# Fitting a minibinder to the MGS-like domain of carbamoyl phosphate synthase

A site that mixes exposed hydrocarbon with charged side chains poses a double problem: a binder must cover the greasy surface without leaving nearby charges stripped of water and unpaired. This largely helical site lies on the MGS-like domain of the carbamoyl phosphate synthase large chain from Bifidobacterium longum.

Target sequence: GGLPTHGNVFISVNDTDKRQLPLIAVRLEELGFKLWATEGTASVLRRYGIESNIVDKISTRVDTDPEAPVEVHHAAGSVGKNVVQLIEEGKIDMILNTPNSRGSRSDGYSIRAAAIAADLPQFTTITEFQAALLAIEAVKHNDYQIMSIQEHSKQLFELERREF

Starting binder, 92 residues: MTEEEEKELNAKMGKKILKALHKAMKGEDAKDVIKELKDIIDEYSKIFDDLDEIGEMFLDIIMMAMEMSPNPNLVIIYKEVMKAIKKVKKKN

This is the structural model for those sequences.
């Protein structure tokens, strides 16, 4: 279905987008969402007193030596799981993930695949996410004449079907 | 005051400024938001030795707000609050 109006949001943003993150996070908190973030993103939030559950980075193992030990590294204070694990456990309701594609392509693919399999809304740009937040804020403010994102799309489609 | 205590107080101040500016972005009266921000500045100016940090935090957040939602009231808020910060610096 539509966008969640409460629940758990995973946030991981690139360095450029970190600049806009604190205001986005305050908006999410005021809507009642709980925040889950990778260590770098969580550090930015903490500078502004915004709490989040710390999620481990996705370990990408390129291991051609099957006898080499695999070191599992958890960020300090983390929940001990990465976002794919949390998605598979049903703990995430919405995803904001804006990594630089050059340095995290395989991580982005893993998150995208997990989100698709779990039918979760996923946003890869701040602009798209801000539009989603506006929709959620409108729904909660107008509790009462609620219109789903699917119905908004349907209304726009019907308007486009009108002649001309 | 320890470094960790200072970071926690700075973070609390930052969150209060974020919430106040979010109110302005939602259309609250600029006079009310300015008063709230001045109260925050007055409160934390009694705690911090370096008022430049308060000014830097406010500048960071209001630039975020202007970038996300250009609003003439944000310019008014910027001017009045910066004037208040400079006035507090002169007293110290």
């Amino acid at each position: 279905g539509g966008l969640p109006t409460h629940g758990n949001v995973f946030i991981s943003v690139n360095d450029t987008d970190k600049r806009q993150l604190p205001l986005i996070a305050v908006r999410l908190e005021e809507l009642g969402f709980k925040l889950w973030a990778t260590e770098g993103t969580a550090s930015v939030l903490r500078r502004y007193g915004i709490e989040s559950n710390i999620v481990d980075k996705i370990s990408t193992r390129v291991d051609t030596d099957p006898e080499a030990p695999v070191e599992v590294h958890h960020a300090a204070g983390s929940v001990g799981k990465n976002v794919v694990q949390l998605i598979e456990e049903g703990k995430i309701d919405m995803i904001l993930n804006t990594p630089n594609s050059r340095g995290s392509r395989s991580d982005g693919y893993s998150i995208r695949a997990a989100a698709i399999a779990a039918d979760l809304p996923q946003f890869t740009t701040i602009t798209e996410f801000q539009a989603a937040l506006l929709a959620i804020e409108a729904v909660k403010h107008n509790d009462y004449q609620i219109m789903s994102i699917q119905e908004h799309s349907k209304q726009l489609f019907e308007l486009e079907r009108r002649e001309f | 005051m320890t470094e960790e205590e200072e970071k926690e107080l700075n973070a609390k101040m930052g969150k209060k400024i974020l919430k106040a500016l979010h109110k302005a972005m939602k259309g609250e009266d600029a006079k009310d938001v300015i008063k709230e921000l001045k109260d925050i500045i007055d409160e934390y100016s009694k705690i911090f030795d370096d008022l430049d940090e308060i000014g830097e935090m406010f500048l960071d957040i209001i630039m975020m707000a202007m970038e996300m939602s250009p609003n003439p009231n944000l310019v008014i808020i910027y001017k009045e609050v910066m004037k208040a910060i400079k006035k507090v610096k002169k007293k110290n």

All structures and effects here come from computation, not from laboratory measurement.

The binder meets the target with helices 1 and 3. Each step changes the parent sequence, meaning the best design so far.

## Step 1: aspartate 60 to isoleucine, methionine 64 to phenylalanine

Q: What happens when helix 3 becomes more hydrophobic?

A: The pair ranks far worse. In the parent sequence, Asp60 forms a salt bridge with target Arg47, and Met64 rests against target Pro22, Leu23 and Tyr48. The variant cannot be placed reliably, so its contacts are unknown.

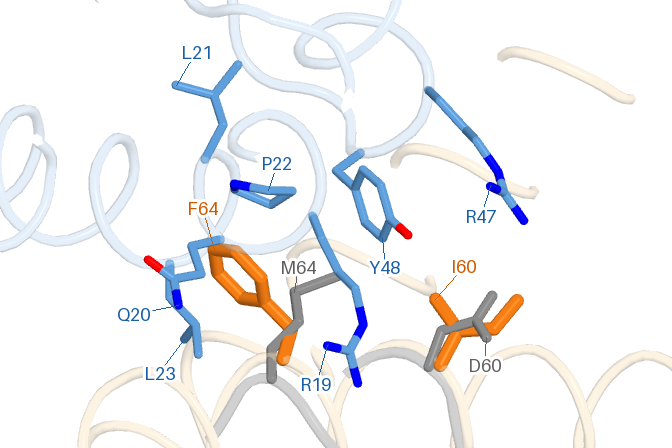
Aspartate 60 to isoleucine and methionine 64 to phenylalanine, overlaid on the earlier pose, with old side chains gray, new ones orange and target residues, including Arg47 and Tyr48, blue. In every panel, a dashed line is a polar contact in that particular model; the description keeps to bonds found in a majority of the models.

## Step 2: leucine 18 to methionine

Q: Can methionine stand in for leucine on helix 1?

A: This change is predicted to destabilize the complex greatly. Both side chains touch target Pro22, Leu23, Val26 and Tyr48, although binder Met57 loses its contact with that tyrosine. The contacts explain little; branched leucine may fit more snugly than flexible methionine.

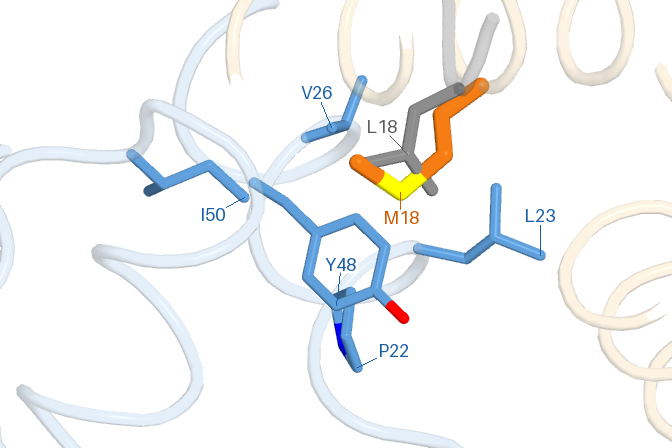
Leucine 18 to methionine, among target Pro22, Leu23, Val26 and Tyr48.

## Step 3: phenylalanine 58 to alanine, leucine 59 to isoleucine

Q: What comes of shrinking one helix 3 residue and reshaping its neighbor?

A: The variant ranks better and becomes the parent sequence. Neither position holds a lasting target contact before or after, and binder Met57 and Met64 lose touch with target Tyr48. The contacts do not explain the gain.

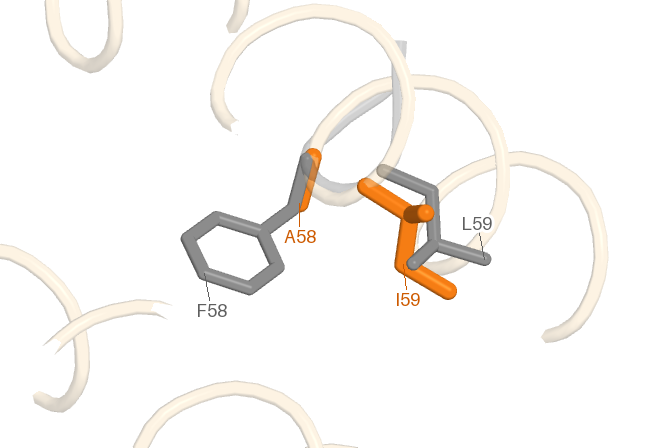
Phenylalanine 58 to alanine and leucine 59 to isoleucine, with no target residue near enough to draw.

## Step 4: histidine 22 to valine, glutamate 67 to tryptophan

Q: How does the binder fare with a hydrophobic replacement on each contacting helix?

A: It ranks about the same, and the parent sequence stays. Val22 keeps histidine's contact with target Arg27 but loses the hydrogen bond to target Glu30. Trp67 gives up the salt bridge to target Arg19. New contacts may compensate: binder Met64 reaches target Gln20, and binder Met68 gains a backbone hydrogen bond to target Gln130.

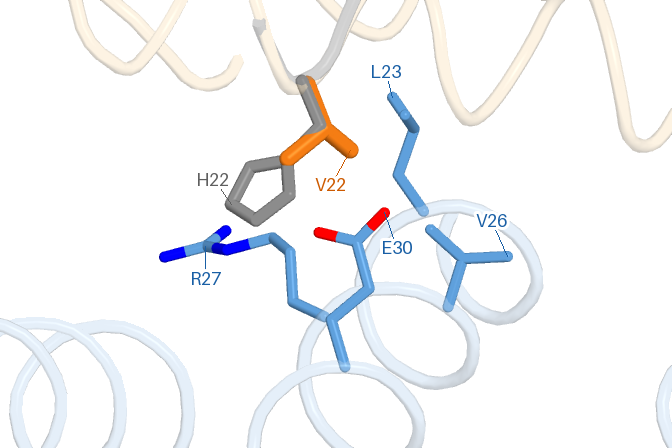
Histidine 22 to valine near target Arg27 and Glu30, with the old binder overlaid on the new pose.

## Step 5: lysine 15 to leucine, methionine 68 to valine

Q: Do branched side chains suit these positions on helices 1 and 3?

A: Together they rank worse. Leu15 touches target Ile50 but cannot reproduce lysine's salt bridge to target Glu29 or its hydrogen bond to the target's Gly49 backbone. Met68 lies against target Gln20, Leu23, Ile24 and Gln130, whereas the shorter valine only grazes the surface. Either loss could be responsible.

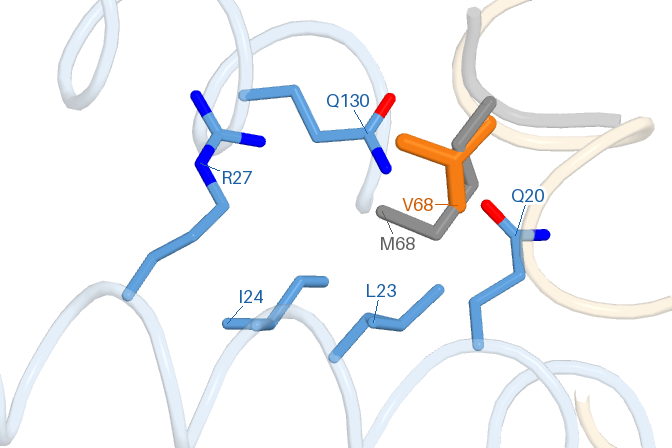
Methionine 68 to valine, beside target Gln20, Leu23, Ile24 and Gln130.

## Step 6: lysine 19 to asparagine, lysine 26 to glutamine

Q: What if two lysines on helix 1 become neutral amides?

A: The changes are predicted to destabilize the complex. Position 19 only brushes the target either way. Lys26, however, pairs with target Glu30, while Gln26 finds no stable partner, making that salt bridge the likelier cause.

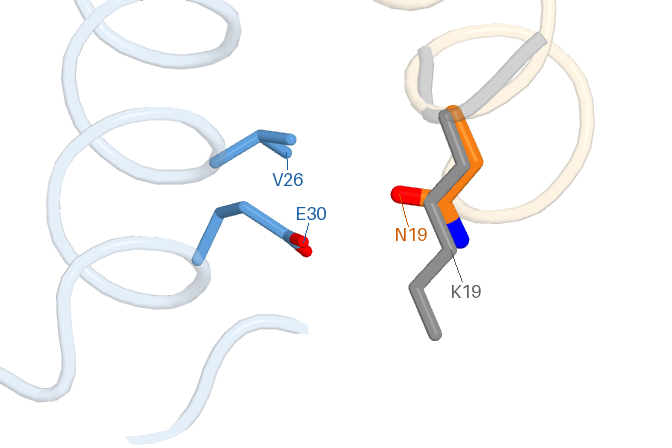
Lysine 19 to asparagine, near target Val26 and Glu30.

## Step 7: glycine 14 to valine, methionine 25 to tyrosine

Q: What does added bulk on helix 1 do?

A: This design ranks far worse. Val14 presses on target Tyr48, which glycine hardly reaches, and position 25 trades target Leu23 for Arg27. Despite gains elsewhere, binder Ala11 loses target Tyr48 and binder Met68 loses target Leu23. The larger residues may disturb a close fit.

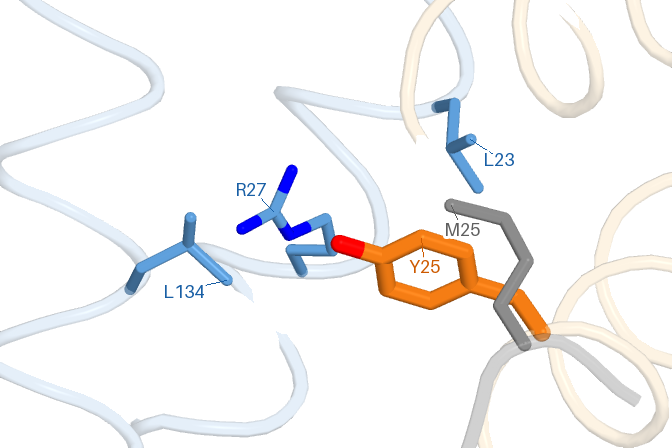
Methionine 25 to tyrosine, with target Leu23, Arg27 and Leu134.

## Step 8: lysine 26 to arginine, glutamate 56 to aspartate

Q: Do two changes that preserve charge make a difference?

A: They are predicted to stabilize the complex, and both are carried forward. Arg26 keeps the salt bridge to target Glu30, while position 56 on helix 3 has no persistent target contact in either form. Arginine's broad guanidinium group may pair more favorably, but its contribution is not isolated.

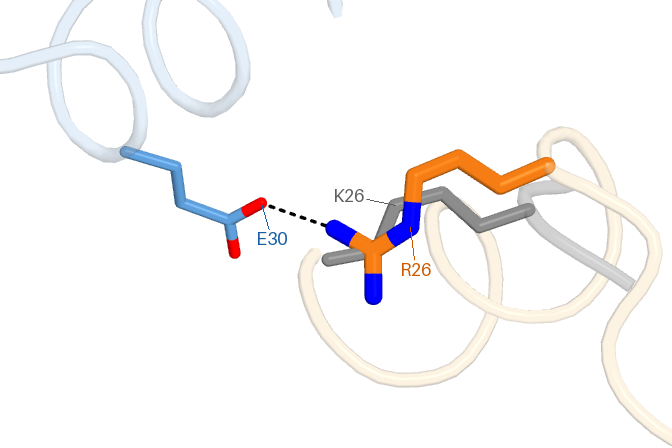
Lysine 26 to arginine, opposite target Glu30.

## Step 9: lysine 15 to threonine, methionine 64 to glutamate

Q: What follows from removing a positive charge and adding a negative one?

A: The result ranks far worse. In the parent sequence, Lys15 engages target Glu29, Gly49 and Ile50, and Met64 touches target Arg19 and Pro22. No trustworthy arrangement emerges for the variant. Losing lysine's reach or burying a carboxylate could each be costly.

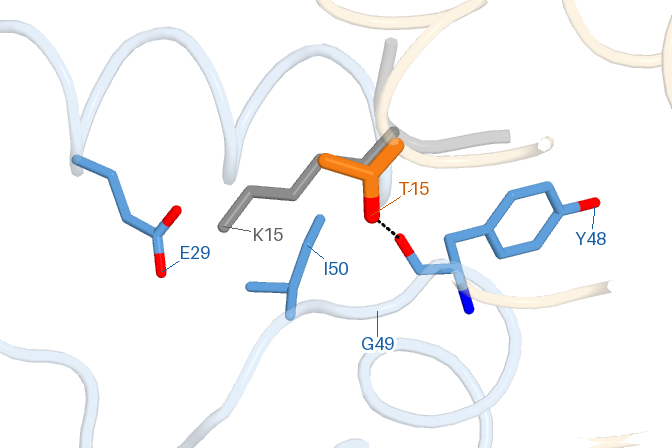
Lysine 15 to threonine, with target Glu29, Gly49 and Ile50.

## Step 10: methionine 68 to glutamine

Q: How does a polar side chain of similar length fare here on helix 3?

A: Glutamine ranks better and joins the parent sequence. It still lies against target Gln20 and Leu23, gives up target Ile24, and now hydrogen-bonds to target Gln130. An amide plausibly suits this partly polar patch by combining reach with a specific bond.

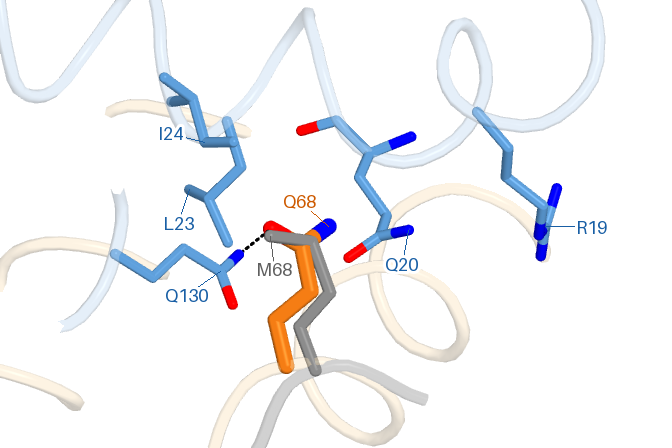
Methionine 68 to glutamine, among target Gln20, Leu23, Ile24 and Gln130.

## Step 11: isoleucine 61 to phenylalanine

Q: Does an aromatic ring suit this helix 3 position?

A: Phenylalanine ranks worse. Like isoleucine, it contacts target Tyr48, but the binder shifts. Binder Leu18 and Met64 both lose that tyrosine, and binder Asp60 loses its current salt bridge, to target Arg19. The ring probably needs too much room.

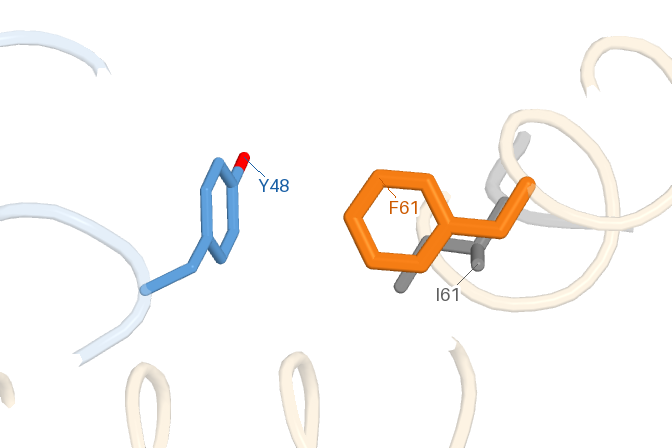
Isoleucine 61 to phenylalanine beside target Tyr48, with the old binder overlaid on the new pose.

## Step 12: leucine 18 to alanine

Q: What happens when this leucine is trimmed to a methyl group?

A: A large destabilization of the complex is predicted. Ala18 retains target Val26 but no longer reaches target Pro22, Leu23 or Tyr48. Taken with the methionine result, this suggests that both leucine's volume and its shape matter.

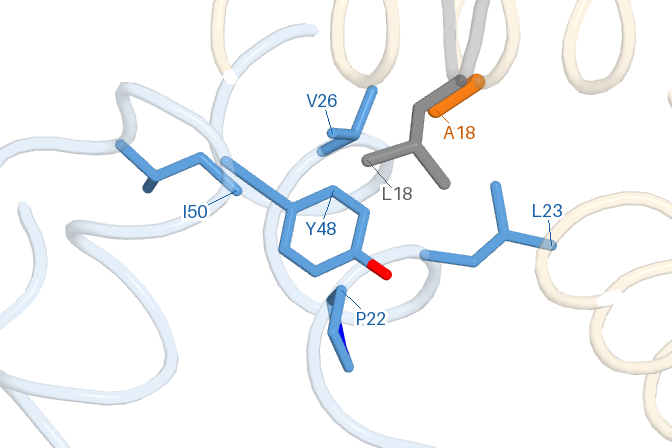
Leucine 18 to alanine, facing target Pro22, Leu23, Val26 and Tyr48.

## Step 13: methionine 25 to phenylalanine, glutamate 67 to tyrosine

Q: How does the design respond to a new ring on each contacting helix?

A: It ranks far worse. Phe25 keeps target Leu23 and adds target Arg27, Tyr67 forfeits the salt bridge to target Arg19, and the binder moves. Since step 4 loses that bridge without a net penalty, the ring at 25 is the likelier cause, though it is never tested alone.

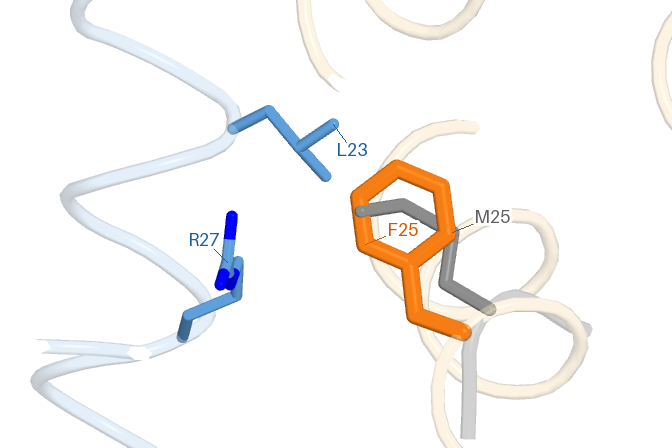
Methionine 25 to phenylalanine, near target Leu23 and Arg27.

## Step 14: lysine 19 to arginine

Q: What does arginine bring to this helix 1 position?

A: The ranking is essentially unchanged, so lysine stays. Both residues skim target Val26 and Glu30, and arginine also brushes target Glu29 without forming a salt bridge. Binder His22 loses its packing against target Glu30.

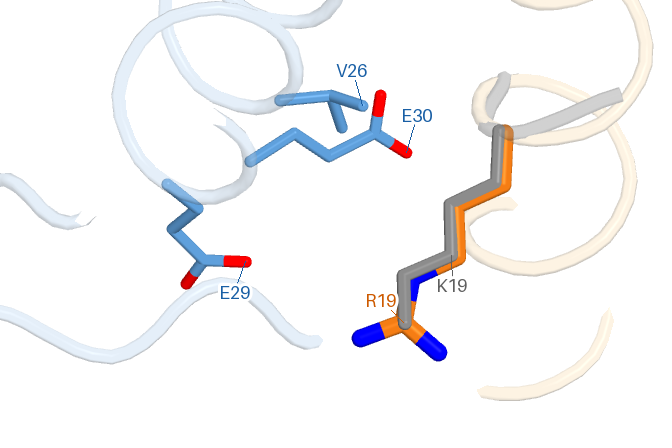
Lysine 19 to arginine, near target Val26, Glu29 and Glu30.

## Step 15: arginine 26 to tyrosine

Q: Can a polar ring take the place of this charge?

A: Tyrosine ranks worse. It touches and hydrogen-bonds to target Glu137, but the salt bridge to target Glu30 disappears, and binder Lys15 loses target Ile50. As in step 6, a positive charge appears preferable here.

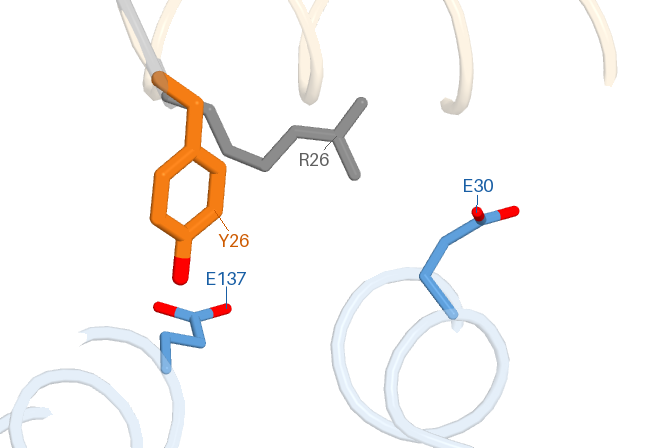
Arginine 26 to tyrosine, with target Glu30 and Glu137.

## The resulting design

The best design comes from step 10 and ranks far better than the start. It carries Arg26, Asp56, Ala58, Ile59 and Gln68, and its interface is predicted with confidence.

Final sequence: MTEEEEKELNAKMGKKILKALHKAMRGEDAKDVIKELKDIIDEYSKIFDDLDEIGDMAIDIIMMAMEQSPNPNLVIIYKEVMKAIKKVKKKN

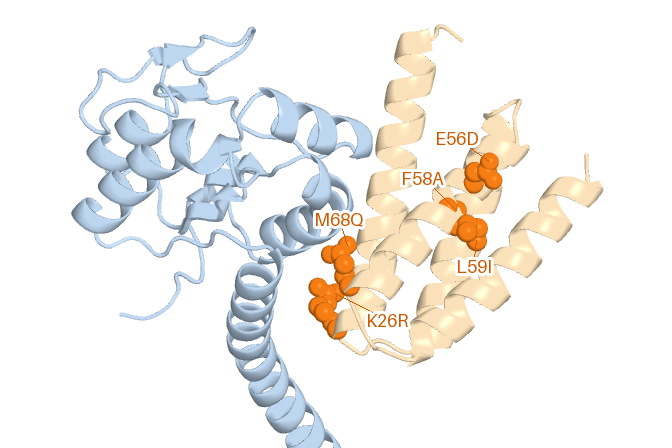
The final complex, with the target pale blue, the binder pale orange and the changed side chains as orange spheres.

## What this target wants

The predictions favor a closely fitted aliphatic center over target Pro22, Leu23, Val26 and Tyr48. Binder Leu18 is the clearest requirement, supported by Ala11, Met25, Ile61 and Met64.

Around that center, they favor long polar side chains: binder Lys15 for target Glu29 and Gly49, a positive residue at 26 for target Glu30, and glutamine at 68 for target Gln130. Binder Asp60 and Glu67 both pair with target Arg19, although the Glu67 bridge appears dispensable.

The predictions argue against replacing Leu18, neutralizing position 26 or putting a ring at 61. Paired changes also caution, less conclusively, against bulk at 14, rings at 25, and replacing Lys15 or Met64.